# Fitting an antibody to an ArsR family regulator

How does an antibody grip a surface where charged and oily groups lie side by side? This site, on an ArsR family transcriptional regulator from Pseudomonadota, mixes arginines and aspartates with nonpolar residues across helix, strand and loop. Covering oily atoms is favorable, but burying a charge without a partner is costly.

All structures here are predictions, and every verdict on binding is computed from them, not measured.

Target sequence: MDGVLQYLRSHGQGFDTEIAAAIGMPIEKVRRQLADLSADGDVLVCRSIQFKEGQPVEAMLCRVSGYIPPASPGRKPKR

Starting antibody Fv: VH: QVQLKESGPGILQPSQTLSLTCSFSGFSLSTSRKMLSWIRQPSGKGLEWLAHIISNNESAYNPSLKSRLKISKDTSNNQVFLKITSVDTADTATYYCVQLSRGYWGQGTSVTVSS VL: DIVLTQSPGSLAVSLGQRATISCRASESLEKLGFDFLHWYQQKPGQPPKLLIYRASNRASGIPDRFSGSGSRTDFTLTINPVEADDVATYYCQQSVNLLPTFGAGTKLEIK

The predicted pose of the binder on its target:
């Protein structure tokens, strides 16, 4: 259960297929957990196009809700 | 078991602010990642979603009403609040507090905006 | 917004017969291999009651004479056999995103 959410918290986002590969979980189980997390508002899921062997395939890009990027173009790092 | 109970003013005048409270039990918004929603229904008519609040303080609003809506929570007292500013007669409805992911609905609170 | 169009708006069915209610979505409700279309029953003076979630799964305590089918944009609620207790309004609802929408409802009556 926490493996999918932990992955997304660590990476910010990821495709459902990438999550499955990374945590060693069957894709159907990953998708069920993502569906539950999405229904509770913990994860946002978007359709995306990936290319597999030159062919476009639909993929689900998943992101932890409330994910905030670490930097923006208007901010200057201090050295 | 999950329990949801709405409370509100019953009757108010046009231009006032409608304040609604959902008191809940059987789960915690601070320790579980549950979403609560407000949905309303005018008498004899369909259902209209208003807003969500999530345990991490994120919220979402119906775009057609967004400028008039504010959802908030008090996790220590297990309450969620909805405010609707500048009400008119079109806001007359039964208002429900809902845990949509589980299909749990409160009994609703009736609100009439008198002309 | 995703528009859900229910048909018919009302129907009258004899006791013991089959009732069929349709819900059509303006775009696919499929996400992650699931269809995020749900069915509710509402009786006067009561909140809606969940019957079917994710197109075809009966909610707890719902008798098997209620069934759901369909995918992507076209969905059906079937009540077979219809009983007197089924007099109600039925709504479809989608949750494919964080902006849930509802059908306009179908009123079921006994003739």
């Amino acid at each position: 259960m926490d493996g999918v959410l932990q992955y997304l918290r660590s990476h910010g986002q990821g495709f459902d297929t990438e999550i499955a590969a990374a945590i060693g979980m069957p894709i159907e189980k990953v998708r069920r957990q993502l569906a539950d997390l999405s229904a509770d508002g913990d994860v946002l899921v978007c359709r995306s196009i990936q290319f597999k062997e030159g062919q476009p395939v639909e993929a689900m890009l998943c992101r932890v809700s409330g994910y905030i990027p670490p930097a923006s173009p208007g901010r200057k790092p201090k050295r | 078991q999950v329990q949801l109970k709405e409370s509100g003013p019953g009757i108010l005048q046009p231009s006032q602010t409608l304040s609604l409270t959902c008191s809940f039990s059987g789960f915690s918004l601070s320790t579980s990642r549950k979403m609560l929603s407000w949905i309303r229904q005018p008498s004899g008519k369909g259902l209209e979603w208003l807003a969500h609040i999530i345990s991490n303080n994120e919220s979402a609003y119906n775009p057609s009403l967004k400028s008039r809506l504010k959802i908030s929570k008090d996790t220590s007292n297990n309450q969620v609040f909805l405010k609707i500013t500048s009400v008119d007669t079109a806001d007359t409805a039964t208002y429900y507090c809902v845990q949509l992911s589980r299909g749990y609905w409160g009994q609703g609170t009736s609100v009439t905006v008198s002309s | 917004d995703i528009v859900l169009t229910q048909s018919p708006g009302s129907l009258a069915v004899s006791l013991g017969q089959r009732a069929t209610i349709s819900c059509r979505a303006s775009e696919s409700l499929e996400k992650l291999g699931f269809d995020f279309l749900h069915w509710y029953q509402q009786k006067p003076g009561q909140p809606p009651k969940l019957l079917i979630y994710r197109a075809s799964n009966r909610a707890s305590g719902i008798p098997d004479r209620f069934s759901g089918s369909g995918s992507r944009t076209d969905f059906t609620l079937t009540i077979n056999p219809v009983e007197a207790d089924d007099v109600a309004t039925y709504y479809c609802q989608q949750s494919v995103n964080l902006l849930p929408t509802f059908g306009a409802g179908t009123k079921l009556e006994i003739k």

HC and LC mark the antibody's heavy and light chains, each numbered sequentially; residues without these labels belong to the target. Each mutant is built on, and compared with, the working design, the best so far.

## 1. HC Ile54→Leu and LC Leu32→Ala

Q: HC Ile54 rests on target Gly41, while LC Leu32 nestles among Arg31, Leu34, Ala35, Val45 and Met60. What do leucine and alanine do in their places?

A: Computed binding goes down sharply, and the mutant cannot be placed reliably on the target. Alanine probably leaves the LC Leu32 pocket underfilled, though the two replacements are not separated here.

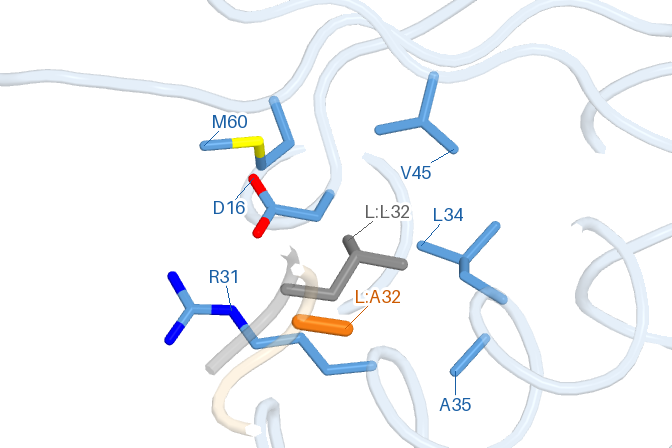
LC Leu32→Ala, overlaid on the earlier pose near target Leu34, Val45 and Met60, with the old side chain gray, the new one orange and target residues blue. Throughout, dashed lines are the polar contacts of just the one model drawn; a bond that most other predictions lack is treated as absent in the text.

## 2. LC Gly33→Asp

Q: LC Gly33 makes no lasting contact with the target. What does an acid do here?

A: It is predicted to be tolerated, with no clear gain, so glycine stays. The aspartate forms a salt bridge with target Arg31, but shedding water may cost about as much as the pairing returns.

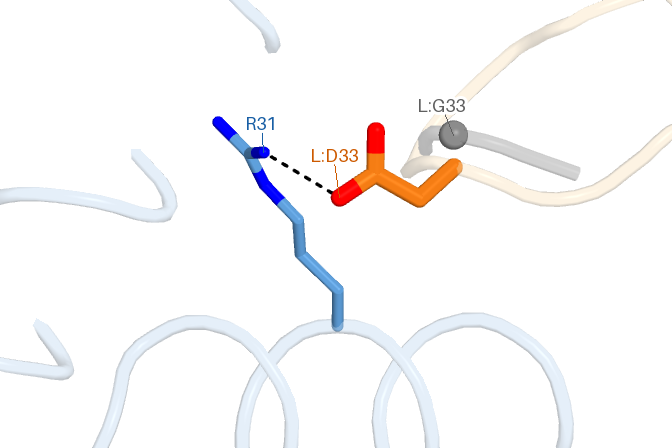
LC Gly33→Asp beside target Arg31.

## 3. LC Phe34→Val and LC Phe36→Leu

Q: Both rings lie against target Ala35, and LC Phe34 also meets Arg32. How do aliphatic side chains compare?

A: The pair is predicted to be severely damaging, and no dependable complex emerges. Shrinking both side chains may leave too little cover over the helix.

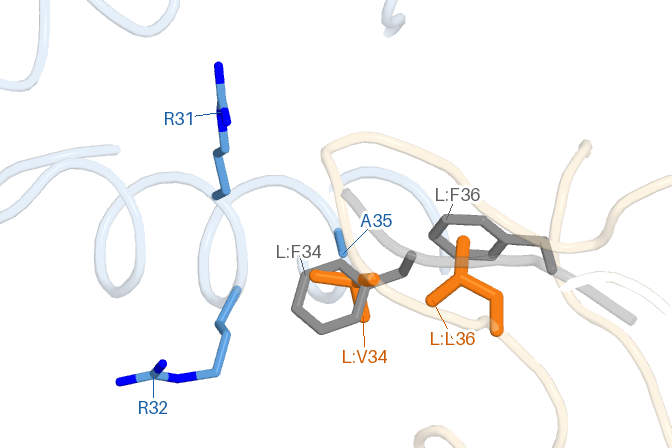
LC Phe34→Val and LC Phe36→Leu near target Arg32 and Ala35.

## 4. LC Leu32→Ile and LC Phe34→Met

Q: LC Leu32 fills the pocket between target Leu34, Val45 and Met60, and LC Phe34 covers Arg32 and Ala35. What if both change but remain hydrophobic?

A: Computed binding drops steeply, leaving the pose uncertain. Shape may matter as well as oiliness, since isoleucine branches nearer the backbone and methionine is more flexible than a ring. Either could be responsible.

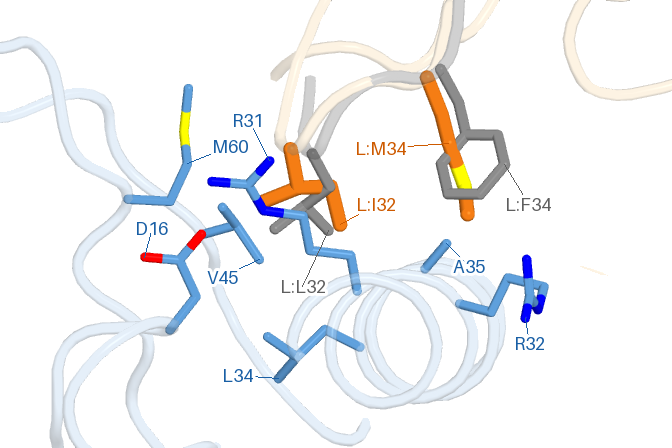
LC Leu32→Ile and LC Phe34→Met near target Arg32, Leu34, Ala35 and Val45.

## 5. HC Lys34→Tyr, HC Ser101→Arg, LC Lys31→Trp and LC Phe36→Gln

Q: HC Lys34 grazes target Asp40, and HC Ser101 touches Ala39 and hydrogen-bonds to Asp40. LC Lys31 bonds to Ser38 and leans on Val45, while LC Phe36 meets Ala35. What happens when all four change?

A: Computed binding goes far down, with no trustworthy pose. Crowding from arginine or tryptophan is plausible, but no single replacement can be blamed.

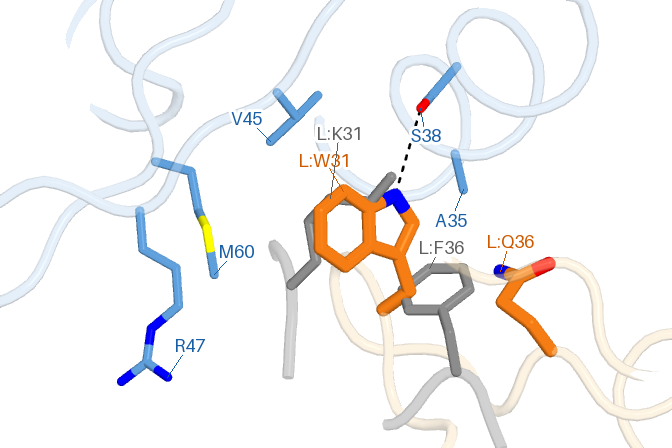
LC Lys31→Trp and LC Phe36→Gln near target Ala35, Ser38 and Val45.

## 6. LC Phe34→Gly and LC Arg54→Tyr

Q: LC Phe34 covers target Arg32 and Ala35, and LC Arg54 just reaches Asp36. What follows from glycine and tyrosine?

A: This mutant is predicted to be highly damaging and finds no settled position. Glycine removes a nonpolar cover and tyrosine removes a positive charge beside an acid, so both may contribute.

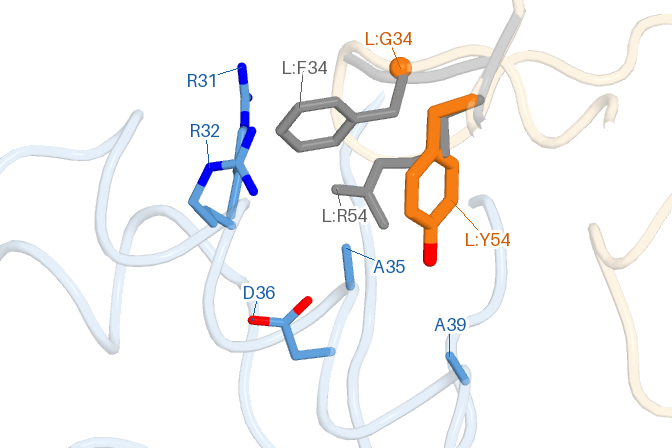
LC Phe34→Gly and LC Arg54→Tyr, overlaid on the earlier pose near target Arg32, Ala35 and Asp36.

## 7. LC Phe34→Leu

Q: What if leucine alone replaces the ring lying on target Arg32 and Ala35?

A: Computed binding holds about level, and phenylalanine stays. Leucine keeps the Arg32 contact but loses Ala35, suggesting that a suitably shaped aliphatic group can stand in for the ring.

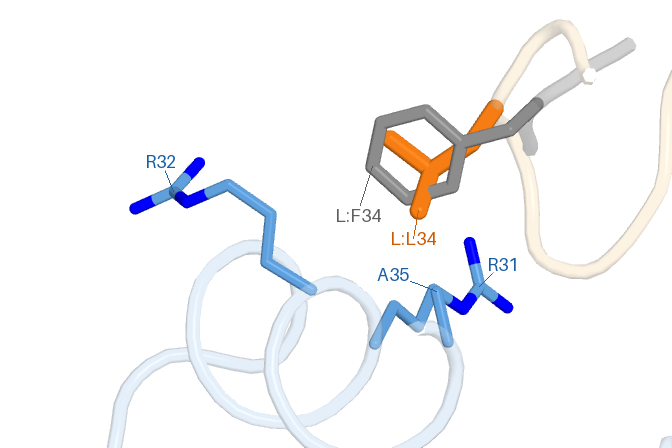
LC Phe34→Leu near target Arg32 and Ala35.

## 8. LC Lys31→Leu and LC Asn97→Met

Q: LC Lys31 hydrogen-bonds to target Ser38 and touches Val45, while LC Asn97 has no regular partner. How do two nonpolar residues fare?

A: Computed binding goes up, and this becomes the working design. LC Leu31 gives up the hydrogen bond but spreads over target Val45, Arg47 and Met60, while LC Met97 brushes Leu44, Val45 and Cys46. Elsewhere, the LC Ser28 backbone bonds to Arg47, and HC Arg33 meets target Leu5. Better burial of the strand surface is a likely cause.

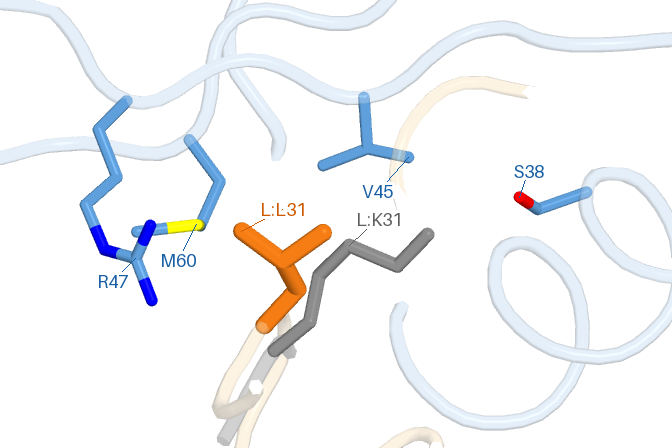
LC Lys31→Leu near target Ser38, Val45, Arg47 and Met60.

## 9. LC Leu31→Lys and LC Leu99→Ser

Q: LC Leu31 now covers target Val45, Arg47 and Met60, and LC Leu99 makes no steady contact. What do lysine and serine do?

A: They are predicted to be damaging. Lysine keeps only Val45 and serine finds no partner, although HC Glu58 gains a bond to the target Gly66 backbone. This supports a nonpolar preference at LC 31, but the serine could also matter.

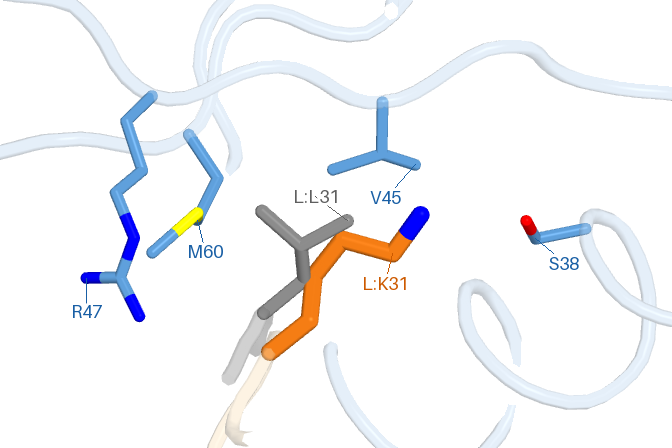
LC Leu31→Lys near target Val45, Arg47 and Met60.

## 10. HC Ser101→Ile and LC Leu31→Glu

Q: HC Ser101 hydrogen-bonds to target Asp40, and LC Leu31 lies across Val45, Arg47 and Met60. What if the first turns oily and the second acidic?

A: Computed binding falls heavily, and the pose becomes unreliable. Isoleucine has no hydroxyl for Asp40, while glutamate would bring charge onto a largely nonpolar patch. Either might explain it.

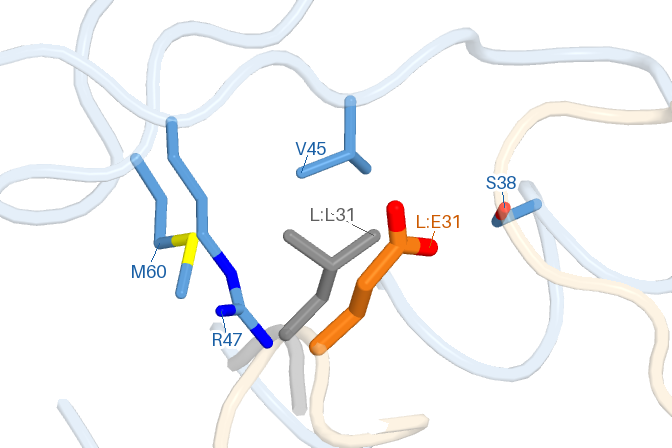
LC Leu31→Glu near target Val45, Arg47 and Met60.

## 11. LC Phe34→Glu

Q: LC Phe34 sits against target Arg32 and Ala35. How does a negative charge fare beside that arginine?

A: The replacement is predicted to be severely damaging by itself, with no convincing complex. Since leucine is tolerated, this position probably needs to cover the arginine's hydrocarbon stem more than to match its charge.

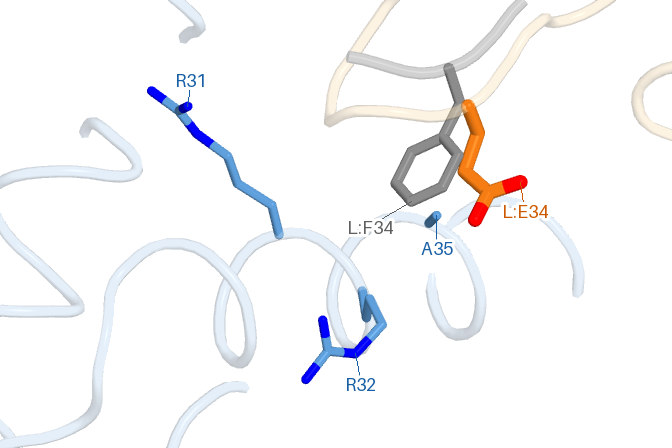
LC Phe34→Glu near target Arg31, Arg32 and Ala35.

## 12. HC Ile54→Leu and HC Ala60→Leu

Q: HC Ile54 rests on target Gly41, and HC Ala60 has no consistent contact. What does leucine do at both?

A: The pair is predicted to be advantageous and is carried forward. HC Leu54 only skims target Gly41 and Ser65, HC Leu60 has no partner, and LC Leu32 gains Asp16. These contacts do not readily explain the gain, but the result points further toward LC Leu32→Ala as the problem in mutant 1.

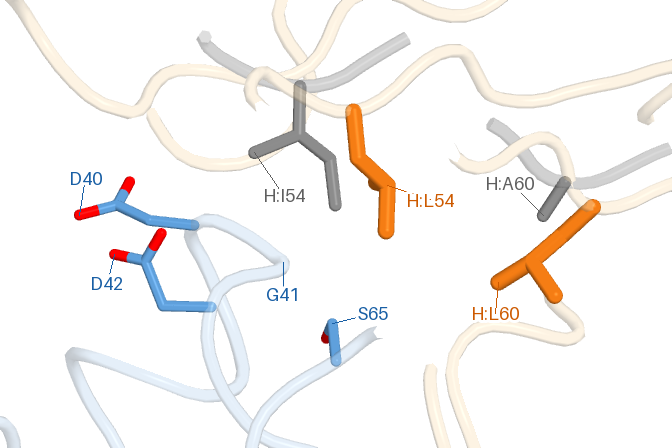
HC Ile54→Leu and HC Ala60→Leu with target Gly41 and Ser65.

## 13. HC Asn56→Gly

Q: HC Asn56 hydrogen-bonds to the backbone of target Ser65. What happens without its side chain?

A: Computed binding goes up, so glycine joins the working design. It lightly touches target Ser65 and Gly66, while HC Leu54 settles against Leu44 and Ser65, and HC Ser55 bonds to Ser65. LC Leu32 loses Asp16. Glycine's small size and backbone freedom may let its neighbors fit more closely.

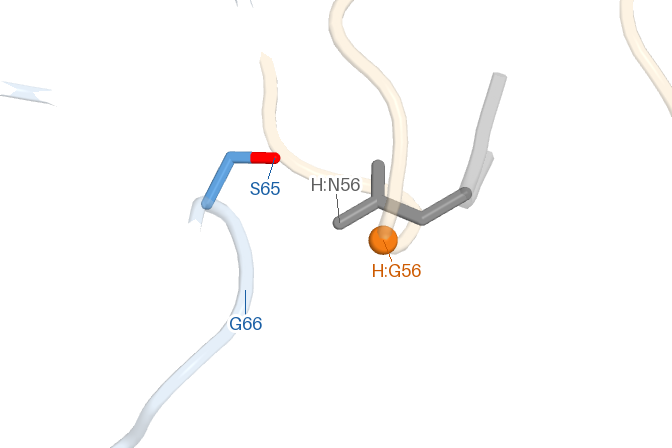
HC Asn56→Gly beside target Ser65 and Gly66.

## 14. LC Phe36→Leu and LC Arg54→Phe

Q: LC Phe36 touches target Ala35, and LC Arg54 now forms a salt bridge with Asp36. How do leucine and phenylalanine compare?

A: Down goes computed binding. Leucine loses steady contact, and the new ring only grazes Ala35 and Asp36. Also lost are the HC Arg33 bridge to Asp42, the LC Ser28 bond to Arg47 and the LC Leu31 contact with Met60, suggesting that the wider interface loosens.

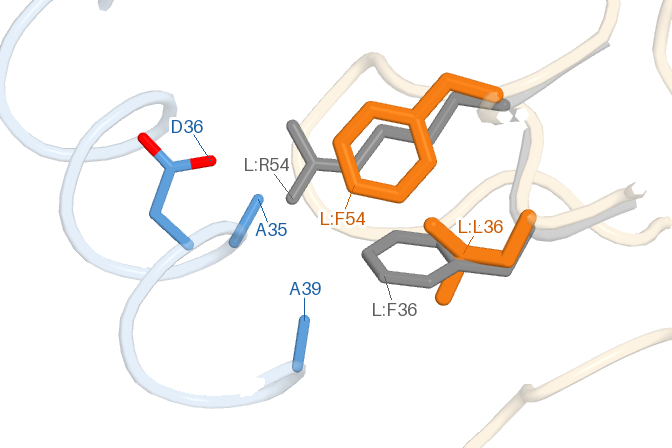
LC Phe36→Leu and LC Arg54→Phe near target Ala35 and Asp36.

## 15. HC Leu29→Pro, HC Ser32→Lys, LC Leu31→Met and LC Gly33→Asp

Q: Of these four, only LC Leu31 has steady contacts, with target Val45, Arg47 and Met60. What does the combination do?

A: It is predicted to be advantageous and is kept. LC Met31 adds target Cys46, LC Asp33 bridges to Arg31, and neither HC replacement finds a partner. HC Lys34 takes over the Asp42 bridge from HC Arg33, and HC Ser55 trades Ser65 for the backbone of Asp40 and Gly41. Methionine's reach may help, but credit cannot be assigned, and the aspartate alone was neutral earlier.

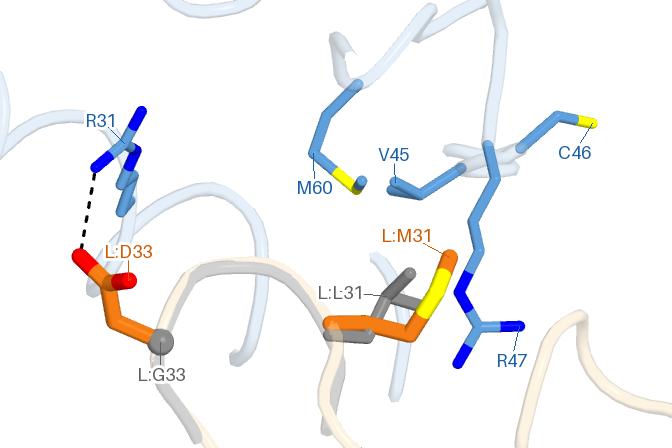
LC Leu31→Met and LC Gly33→Asp near target Arg31, Val45, Cys46, Arg47 and Met60.

## What this target wants

Mutant 15, which carries forward the replacements from mutants 8, 12 and 13, is the best overall. Its modelled interface is confident, and its computed binding is far above the starting design's.

Final sequence: VH: QVQLKESGPGILQPSQTLSLTCSFSGFSPSTKRKMLSWIRQPSGKGLEWLAHILSGNESLYNPSLKSRLKISKDTSNNQVFLKITSVDTADTATYYCVQLSRGYWGQGTSVTVSS VL: DIVLTQSPGSLAVSLGQRATISCRASESLEMLDFDFLHWYQQKPGQPPKLLIYRASNRASGIPDRFSGSGSRTDFTLTINPVEADDVATYYCQQSVMLLPTFGAGTKLEIK

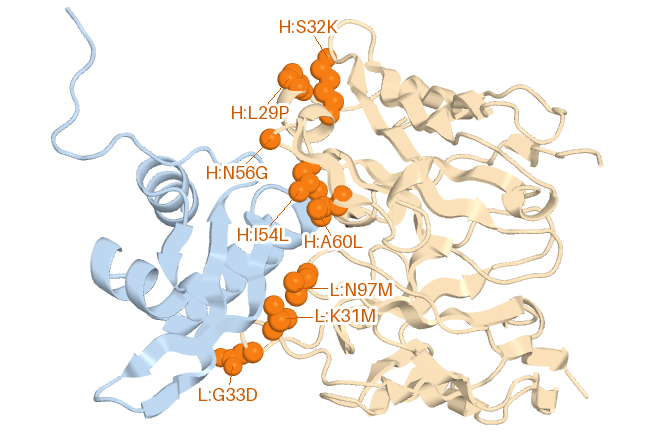
The final complex, with the target pale blue, the antibody pale orange and side chains that differ from the start as orange spheres.

The predictions favor a nonpolar core built on the first LC loop: methionine or leucine at LC 31 over target Val45 and Met60, leucine in the pocket at LC 32, phenylalanine or leucine at LC 34, and phenylalanine at LC 36 against Ala35. LC Met97, LC Leu98 and HC Leu54 extend this cover to Cys46 and Leu44, with glycine favored at HC 56 beside Ser65.

Around that core, the best model pairs the target's charges: HC Ser101 and HC Arg102 with Asp40, HC Lys34 with Asp42, HC Glu58 with Arg63, LC Arg54 with Asp36, and LC Glu27 with Arg47.

The predictions argue most directly against an acid at LC 34. Combined replacements also caution against charge at LC 31, reshaping LC Leu32, enlarging HC Ser101, or giving up LC Phe36 and LC Arg54.